Interviewer: What is the starting design, and how does it sit on its target?

The target is MqsR, a bacterial motility quorum-sensing regulator: MEKRRAHYDLRAIQAQMSTVAGLRMTVTARHDALRAGVSLQAAVSIIQTLDQTCFYKSMTTHRSHDVWQDVYHGSWRGRMLYIKFQQDATGYFTISFKDI

The binder is a nanobody, numbered sequentially along its chain: EVQLVESGGGLVQPGGSLRLSCAASGRTFDIQKMGWFRQAPGKGRELVASINWLTGNTYYPDSVEGRFTISRDNAKRMVYLQMNSLRAEDTAVYYCAALAIYEDSGPKRYWGQGTQVTVSS

This is the structural model for those sequences.
């Protein structure tokens, strides 16, 4: 499923993700960020600059129709990044962070 | 560093139009967003338009929506503000701004020198 508005409050995500520890990146997201030449501190900075103009879509997975994932397009050195956030009981996670 | 130079300000009658231009130079490849702010005498600087540098998506506050349009020309490193249906309360110094991210230094905001817009009969 997809929708045209963010499911999660971006300001709350940014508040949690103001430090490298707060990124809560999955192993895949961390690996892809580093392959894109984005240090973890740079990822914090990129996430802090996101706003409504960066929002792309919110979506659910085929496996879980109740779990929303918010997708943003970020920018790094003139390249577009696919950045995806999800929430669980403990907080927000960065589950994608890769070149498009 | 990013350098920003505005032009196009001037005196215009109420109901008139002006087009502001902003030329960006220097290390521009990490620009995230460009925008226009204004500052009237005795007031703080307020955002009047922004544009996402890669997607082209725009934002306007209610005070100018429908009257102002921001646009860009990426090849020329230019950002424009078309101001229509101008009112006396639009009188201010208008500043071009850029938000960039540099590795390990975090977000940095850059400002132009400003261009005066005066709406008066």

Designer: It has no reliably predicted position on MqsR. All structures and binding effects here come from computation, not measurement.

Interviewer: The first design combines D30Y in the binder's CDR1 loop with L54D in CDR2. How does it fare?

Designer: It underperforms the start in silico. One site loses a negative charge and the other gains one, but neither design docks convincingly, so contacts offer no explanation.

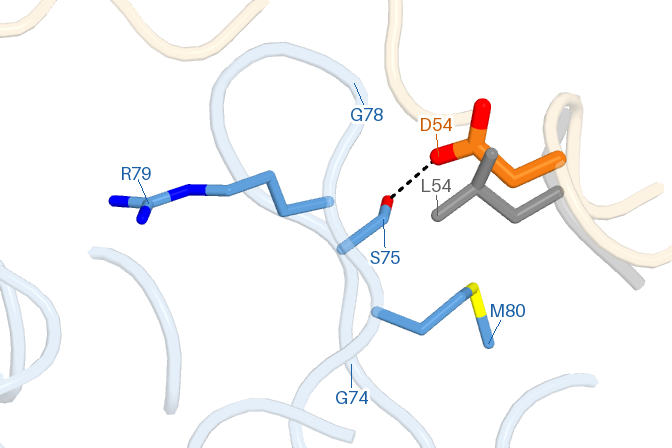
L54D near target S75, G78, R79 and M80, with the old side chain gray, the new one orange and target residues blue. Dashes in these pictures mark polar contacts in a single prediction; the discussion ignores those that don't recur across predictions.

Interviewer: What about E103I and D104F in CDR3?

Designer: They are expected to reduce affinity. Two acidic side chains become hydrophobic, and the nanobody's placement remains uncertain. The start is still the best design so far.

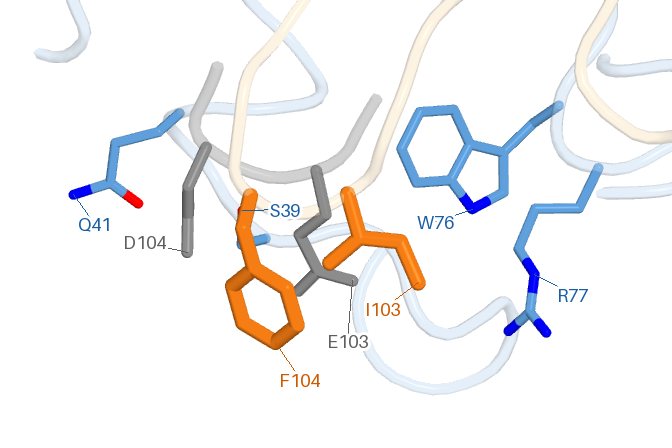
E103I and D104F near target S39, Q41, W76 and R77.

Interviewer: And N52H in CDR2 with I101V in CDR3?

Designer: The modelled interaction gets stronger, and a credible pose appears. Binder H52 rests against target T53 and C54 and hydrogen-bonds to the backbone of H73 in a strand. Binder V101 nestles against S45 and T49 on a target helix and W76 on a strand. The ring's reach and valine's compactness may both help, though their effects cannot be separated. Both carry forward.

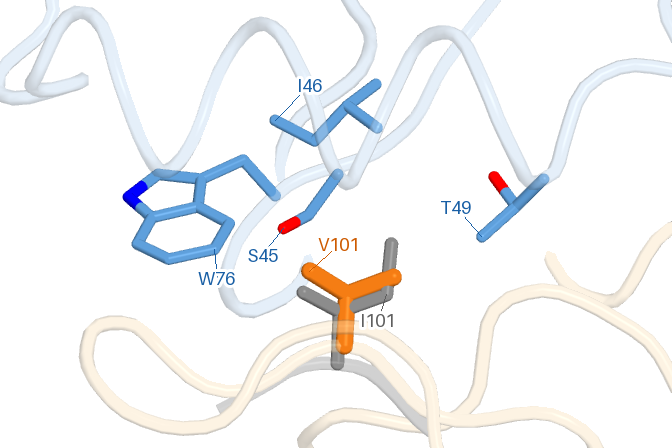
I101V near target S45, I46, T49 and W76.

Interviewer: Building on that, what do Q32N in CDR1 and L54I do?

Designer: They are predicted to destabilize the complex, and the pose becomes unreliable. Binder Q32 hydrogen-bonds to both the side chain and backbone of target S75, while L54 lies against target S75, G78, R79 and M80. Asparagine may be too short, or isoleucine may branch in the wrong place.

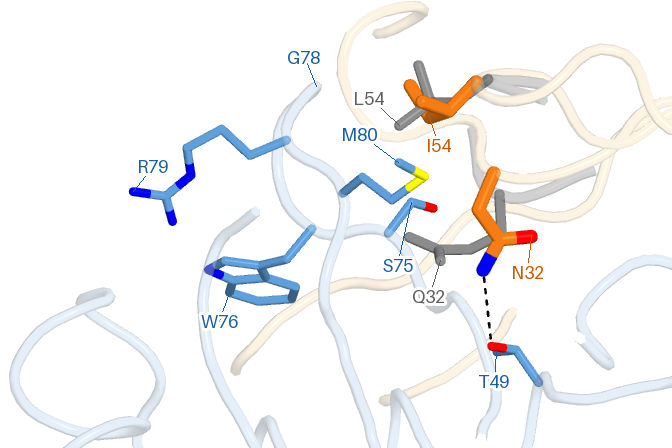
L54I and Q32N near target T49, S75, W76 and M80.

Interviewer: Next come E103V and P107S, both in CDR3.

Designer: The modelled interaction gets much weaker, with no dependable pose. Binder E103 leans on target W76 and forms a salt bridge with R77, which valine cannot do. P107 sits against target S45 and T49, and serine may loosen the loop there. Neither is kept.

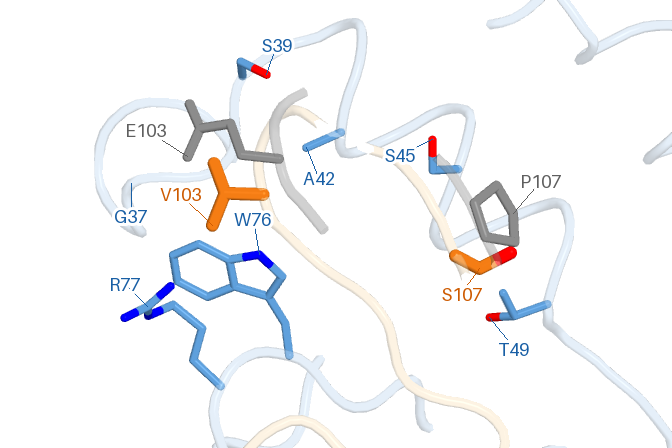
E103V and P107S near target S45, T49, W76 and R77.

Interviewer: What happens with D30G alone?

Designer: It is expected to reduce affinity. Binder D30 only grazes target R77, yet the glycine version cannot be placed reliably. That faint contact explains little, though lost charge attraction or a floppier CDR1 might contribute.

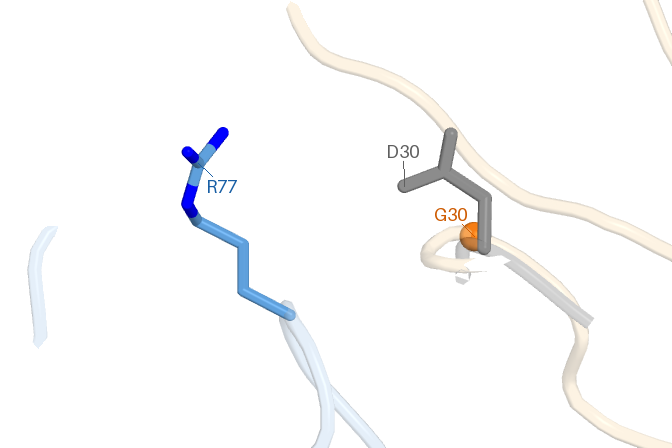
D30G near target R77.

Interviewer: How about L54Y and T55F, side by side in CDR2?

Designer: This design underperforms in silico and loses its clear pose. Binder L54 and T55 both rest on target M80, with L54 also reaching S75, G78 and R79. Two aromatic rings may be too bulky for that surface.

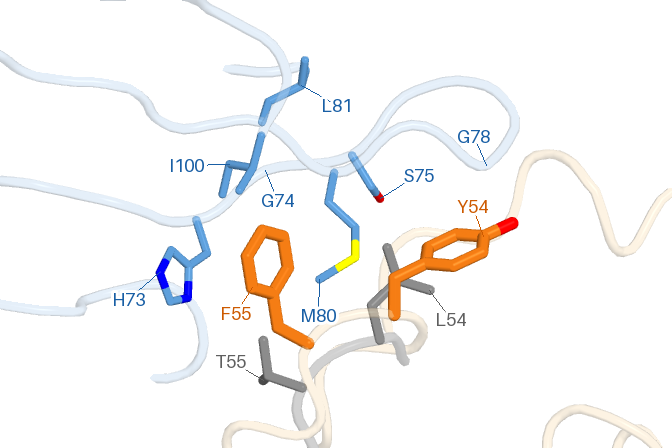
T55F and L54Y near target H73, S75, G78 and M80.

Interviewer: And F29L in CDR1?

Designer: It is predicted to stabilize the complex and joins the best design so far. The binder's phenylalanine lies against target loop residues R77 and G78. Leucine gives up that packing, but its backbone hydrogen-bonds to the backbone of G78, perhaps because a smaller side chain lets the loops approach. The gain comes even though binder V101 loses contact with target T49.

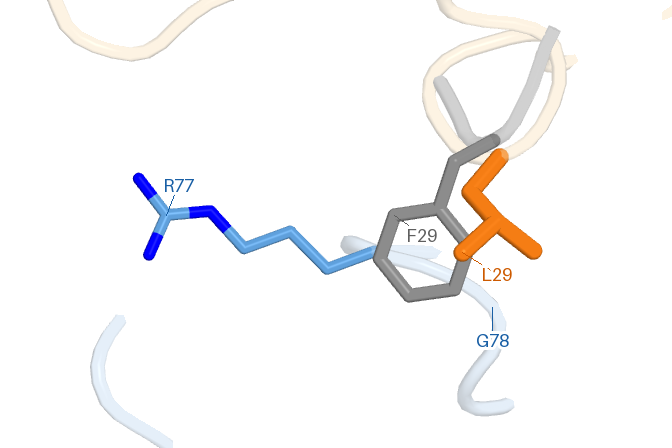
F29L near target R77 and G78.

Interviewer: What follows from L54F with T58L, both in CDR2?

Designer: A large drop in expected affinity, and an uncertain pose. Binder T58 merely brushes target T53, whereas L54 fits against S75, G78, R79 and M80. That makes the ring at 54 the likelier cause, without proving it.

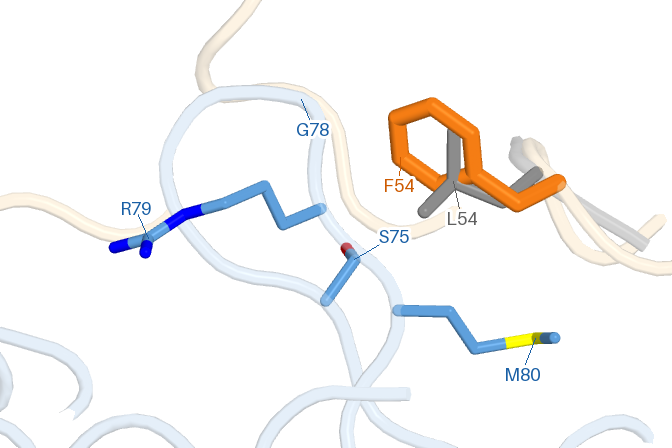
L54F near target S75, G78, R79 and M80.

Interviewer: Suppose L54Y is paired with P107Y.

Designer: The design underperforms badly in silico and has no settled placement. Tyrosines replace both the leucine beside target M80 and the proline against target S45 and T49. Either could crowd an existing fit.

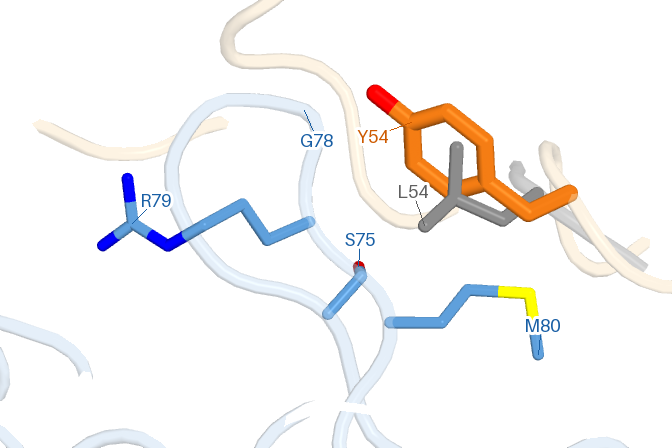
L54Y near target S75, G78, R79 and M80.

Interviewer: What about L99F and V101F in CDR3?

Designer: They are predicted to destabilize the complex severely. Binder L99 touches target T49, and V101 sits against S45 and W76. With phenylalanines there, no trustworthy pose remains, which suggests too little room beside the helix for one or both rings.

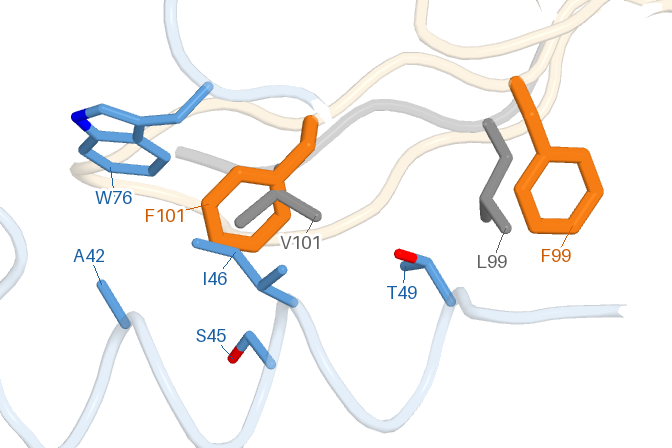
V101F and L99F near target S45, I46, T49 and W76.

Interviewer: And L29Y together with L54Y?

Designer: The modelled interaction is far weaker, and the docking is again doubtful. Binder L29 makes the backbone bond to target G78, and L54 also lies against G78. Tyrosine restores aromatic bulk at 29, where leucine already outperforms phenylalanine in silico, but either mutation could be responsible.

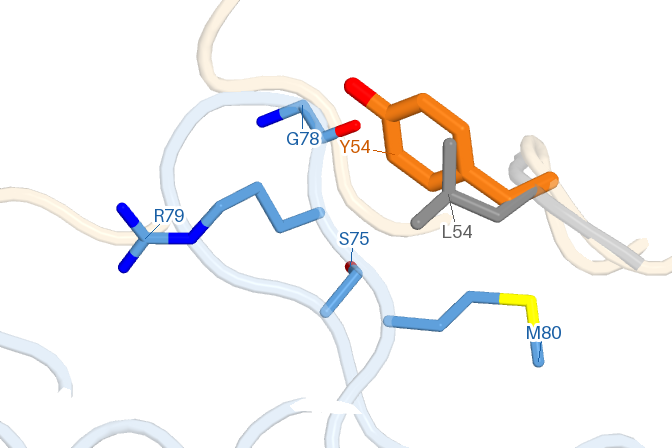
L54Y near target S75, G78, R79 and M80.

Interviewer: What does K33S in CDR1 do by itself?

Designer: It is expected to enhance affinity greatly, and it carries forward. The binder's lysine forms a salt bridge with target D51 and hydrogen-bonds to the backbone of T49, while serine simply hydrogen-bonds to D51.

The neighbours rearrange, too. Binder Q32 moves its backbone-directed bond from target S75 to T49 and gains contact with C54, and binder T55 meets target H73. Binder N57 and P107 lose packing against T53 and S45, respectively. Plausibly, the short serine lets the surfaces settle together in a way that is worth more than the salt bridge.

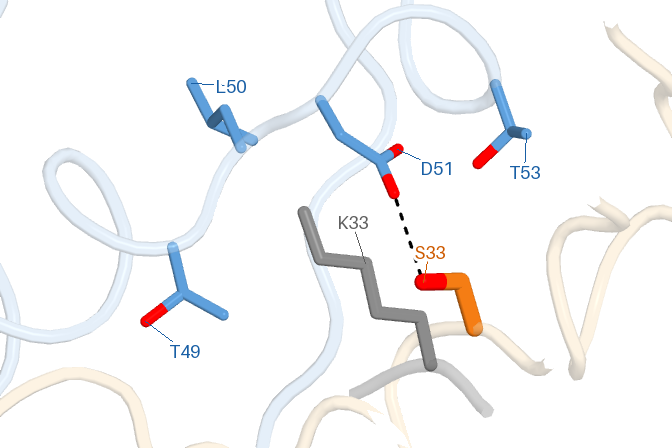
K33S near target T49, L50, D51 and T53.

Interviewer: From there, how do S50Y and L54F in CDR2 fare?

Designer: Expected affinity falls sharply, and the pose is no longer credible. Binder S50 hardly reaches target T53, while L54 still lies along S75, G78, R79 and M80. Added bulk may be the trouble at either site.

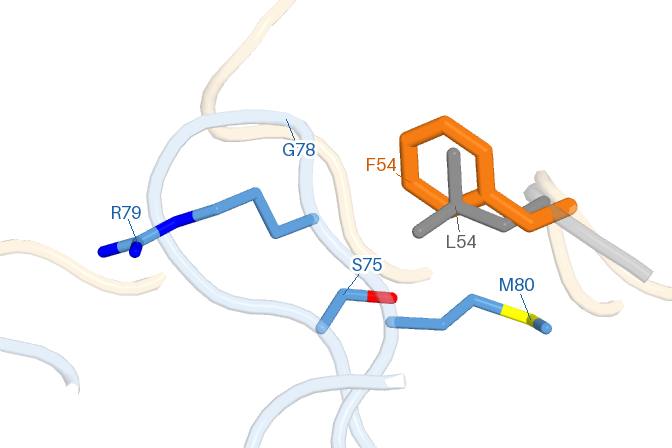
L54F near target S75, G78, R79 and M80.

Interviewer: What about V101T alone?

Designer: It is predicted to destabilize the complex greatly, leaving no reliable pose. Binder V101 now fits against target I46, T49 and W76. Threonine has nearly the same shape but swaps a methyl for a hydroxyl. The likely cost is burying a polar group in a largely hydrophobic spot without a partner.

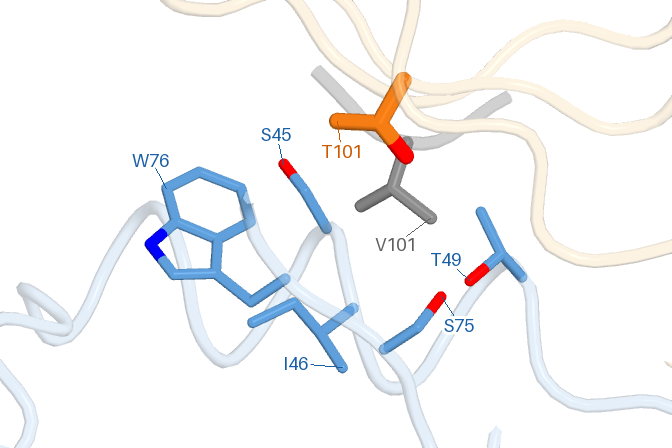
V101T near target S45, I46, T49 and W76.

Interviewer: Next are Y102H and D104N in CDR3.

Designer: The modelled interaction is essentially unchanged, so neither is kept. Binder residue 102 bonds to target S45 through its backbone, which histidine does just as tyrosine does. Residue 104 only skims S45, and as asparagine Q41 too. Elsewhere, binder Q32 and S105 gain hydrogen bonds while Q32 and T55 lose some packing, with no net benefit.

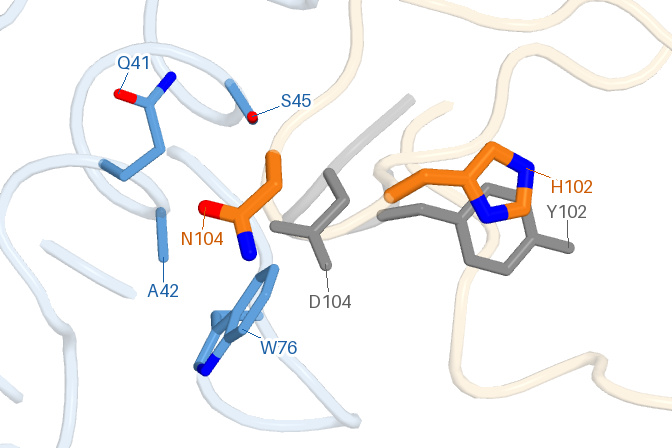
Y102H and D104N near target Q41, A42, S45 and W76.

Interviewer: And L99K with Y102S?

Designer: This pair outperforms the best design so far in silico and carries forward. Binder K99 keeps leucine's contact with target T49, adds a hydrogen bond to its backbone, and forms a salt bridge with D51. Lysine seems suited to this spot, with a hydrocarbon stem for packing and a charged tip for the aspartate.

Binder S102 loses the backbone bond to target S45, but S105 gains one. Binder Q32 also bonds to D51, while E103 loses contact with target S39 and A42. The lysine is the more obvious contributor, but it is not tested alone.

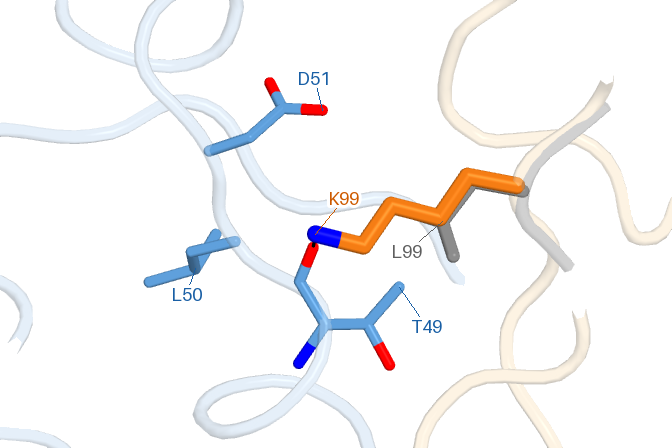
L99K near target T49, L50 and D51.

Interviewer: What happens when H52N restores the original residue, alongside P107H?

Designer: The modelled interaction gets much weaker, although the pose remains interpretable. Binder N52 still touches target T53 but loses C54 and the bond to H73's backbone. H107 keeps target T49 but loses Q48. The bonds from binder L29 to G78 and Q32 to D51 also disappear, as does T55's packing on H73. New contacts from binder S105 and G106 to target Q41 and S45 evidently do not compensate.

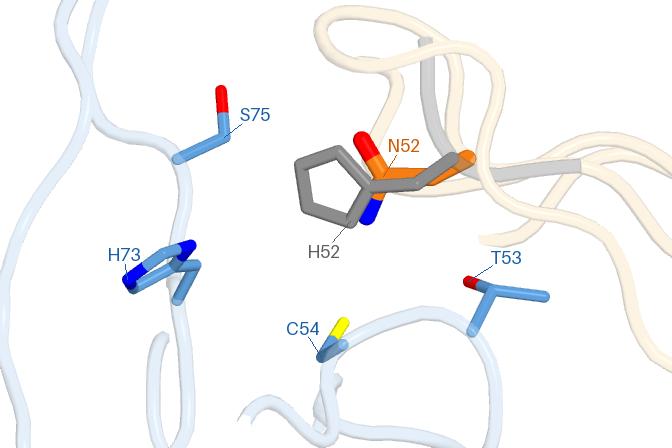
H52N near target T53, C54, H73 and S75.

Interviewer: And A100N in CDR3?

Designer: Expected affinity stays about the same. Alanine and asparagine alike make only glancing contact with target T49, so this side chain probably contributes little. Alanine stays.

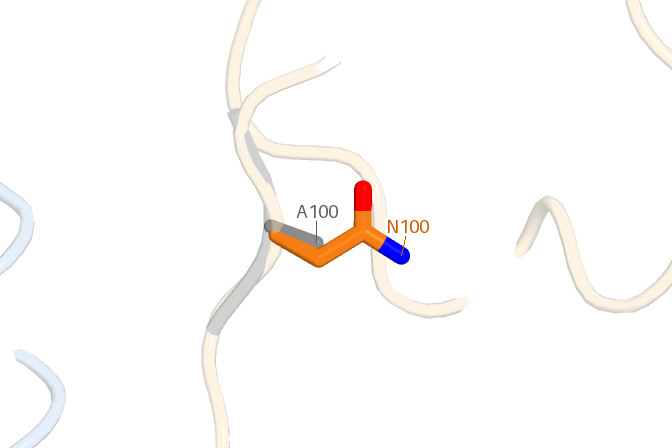
A100N, with no target residue close enough to be drawn.

Interviewer: Which design is best overall?

Designer: The one carrying F29L, K33S, N52H, L99K, I101V and Y102S. It far outperforms the start in silico and has a confidently predicted interface.

Its sequence is: EVQLVESGGGLVQPGGSLRLSCAASGRTLDIQSMGWFRQAPGKGRELVASIHWLTGNTYYPDSVEGRFTISRDNAKRMVYLQMNSLRAEDTAVYYCAAKAVSEDSGPKRYWGQGTQVTVSS

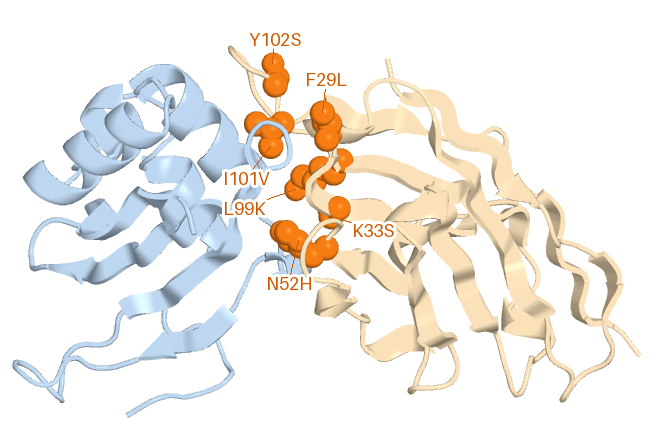
The whole final complex, with the target pale blue, the binder pale orange and side chains that differ from the start as orange spheres.

Interviewer: So what does this target want from a binder?

Designer: The predictions favor a compact hydrophobic side chain, binder V101, against target I46, T49 and W76. Around target D51 they favor polar partners: a short serine at 33, glutamine at 32 and lysine at 99. A salt bridge is not automatically an advantage, since the design fares much better without the one from position 33.

They also favor histidine at 52, reaching target T53, C54 and the backbone of H73, and leucine at 29, whose backbone pairs with G78. Binder E103 complements target R77, P107 rests on Q48 and T49, and L54 and T55 cover M80. The case for retaining those four is less direct, because their replacements always come with a second mutation.

The predictions argue against a polar group at 101, glycine at 30, and aromatic bulk at 29. Every design that replaces L54 underperforms, as does every design that adds aromatic rings at close-fitting sites such as 55, 99, 101 and 107. Positions 100, 102 and 104 appear more tolerant of the substitutions tried.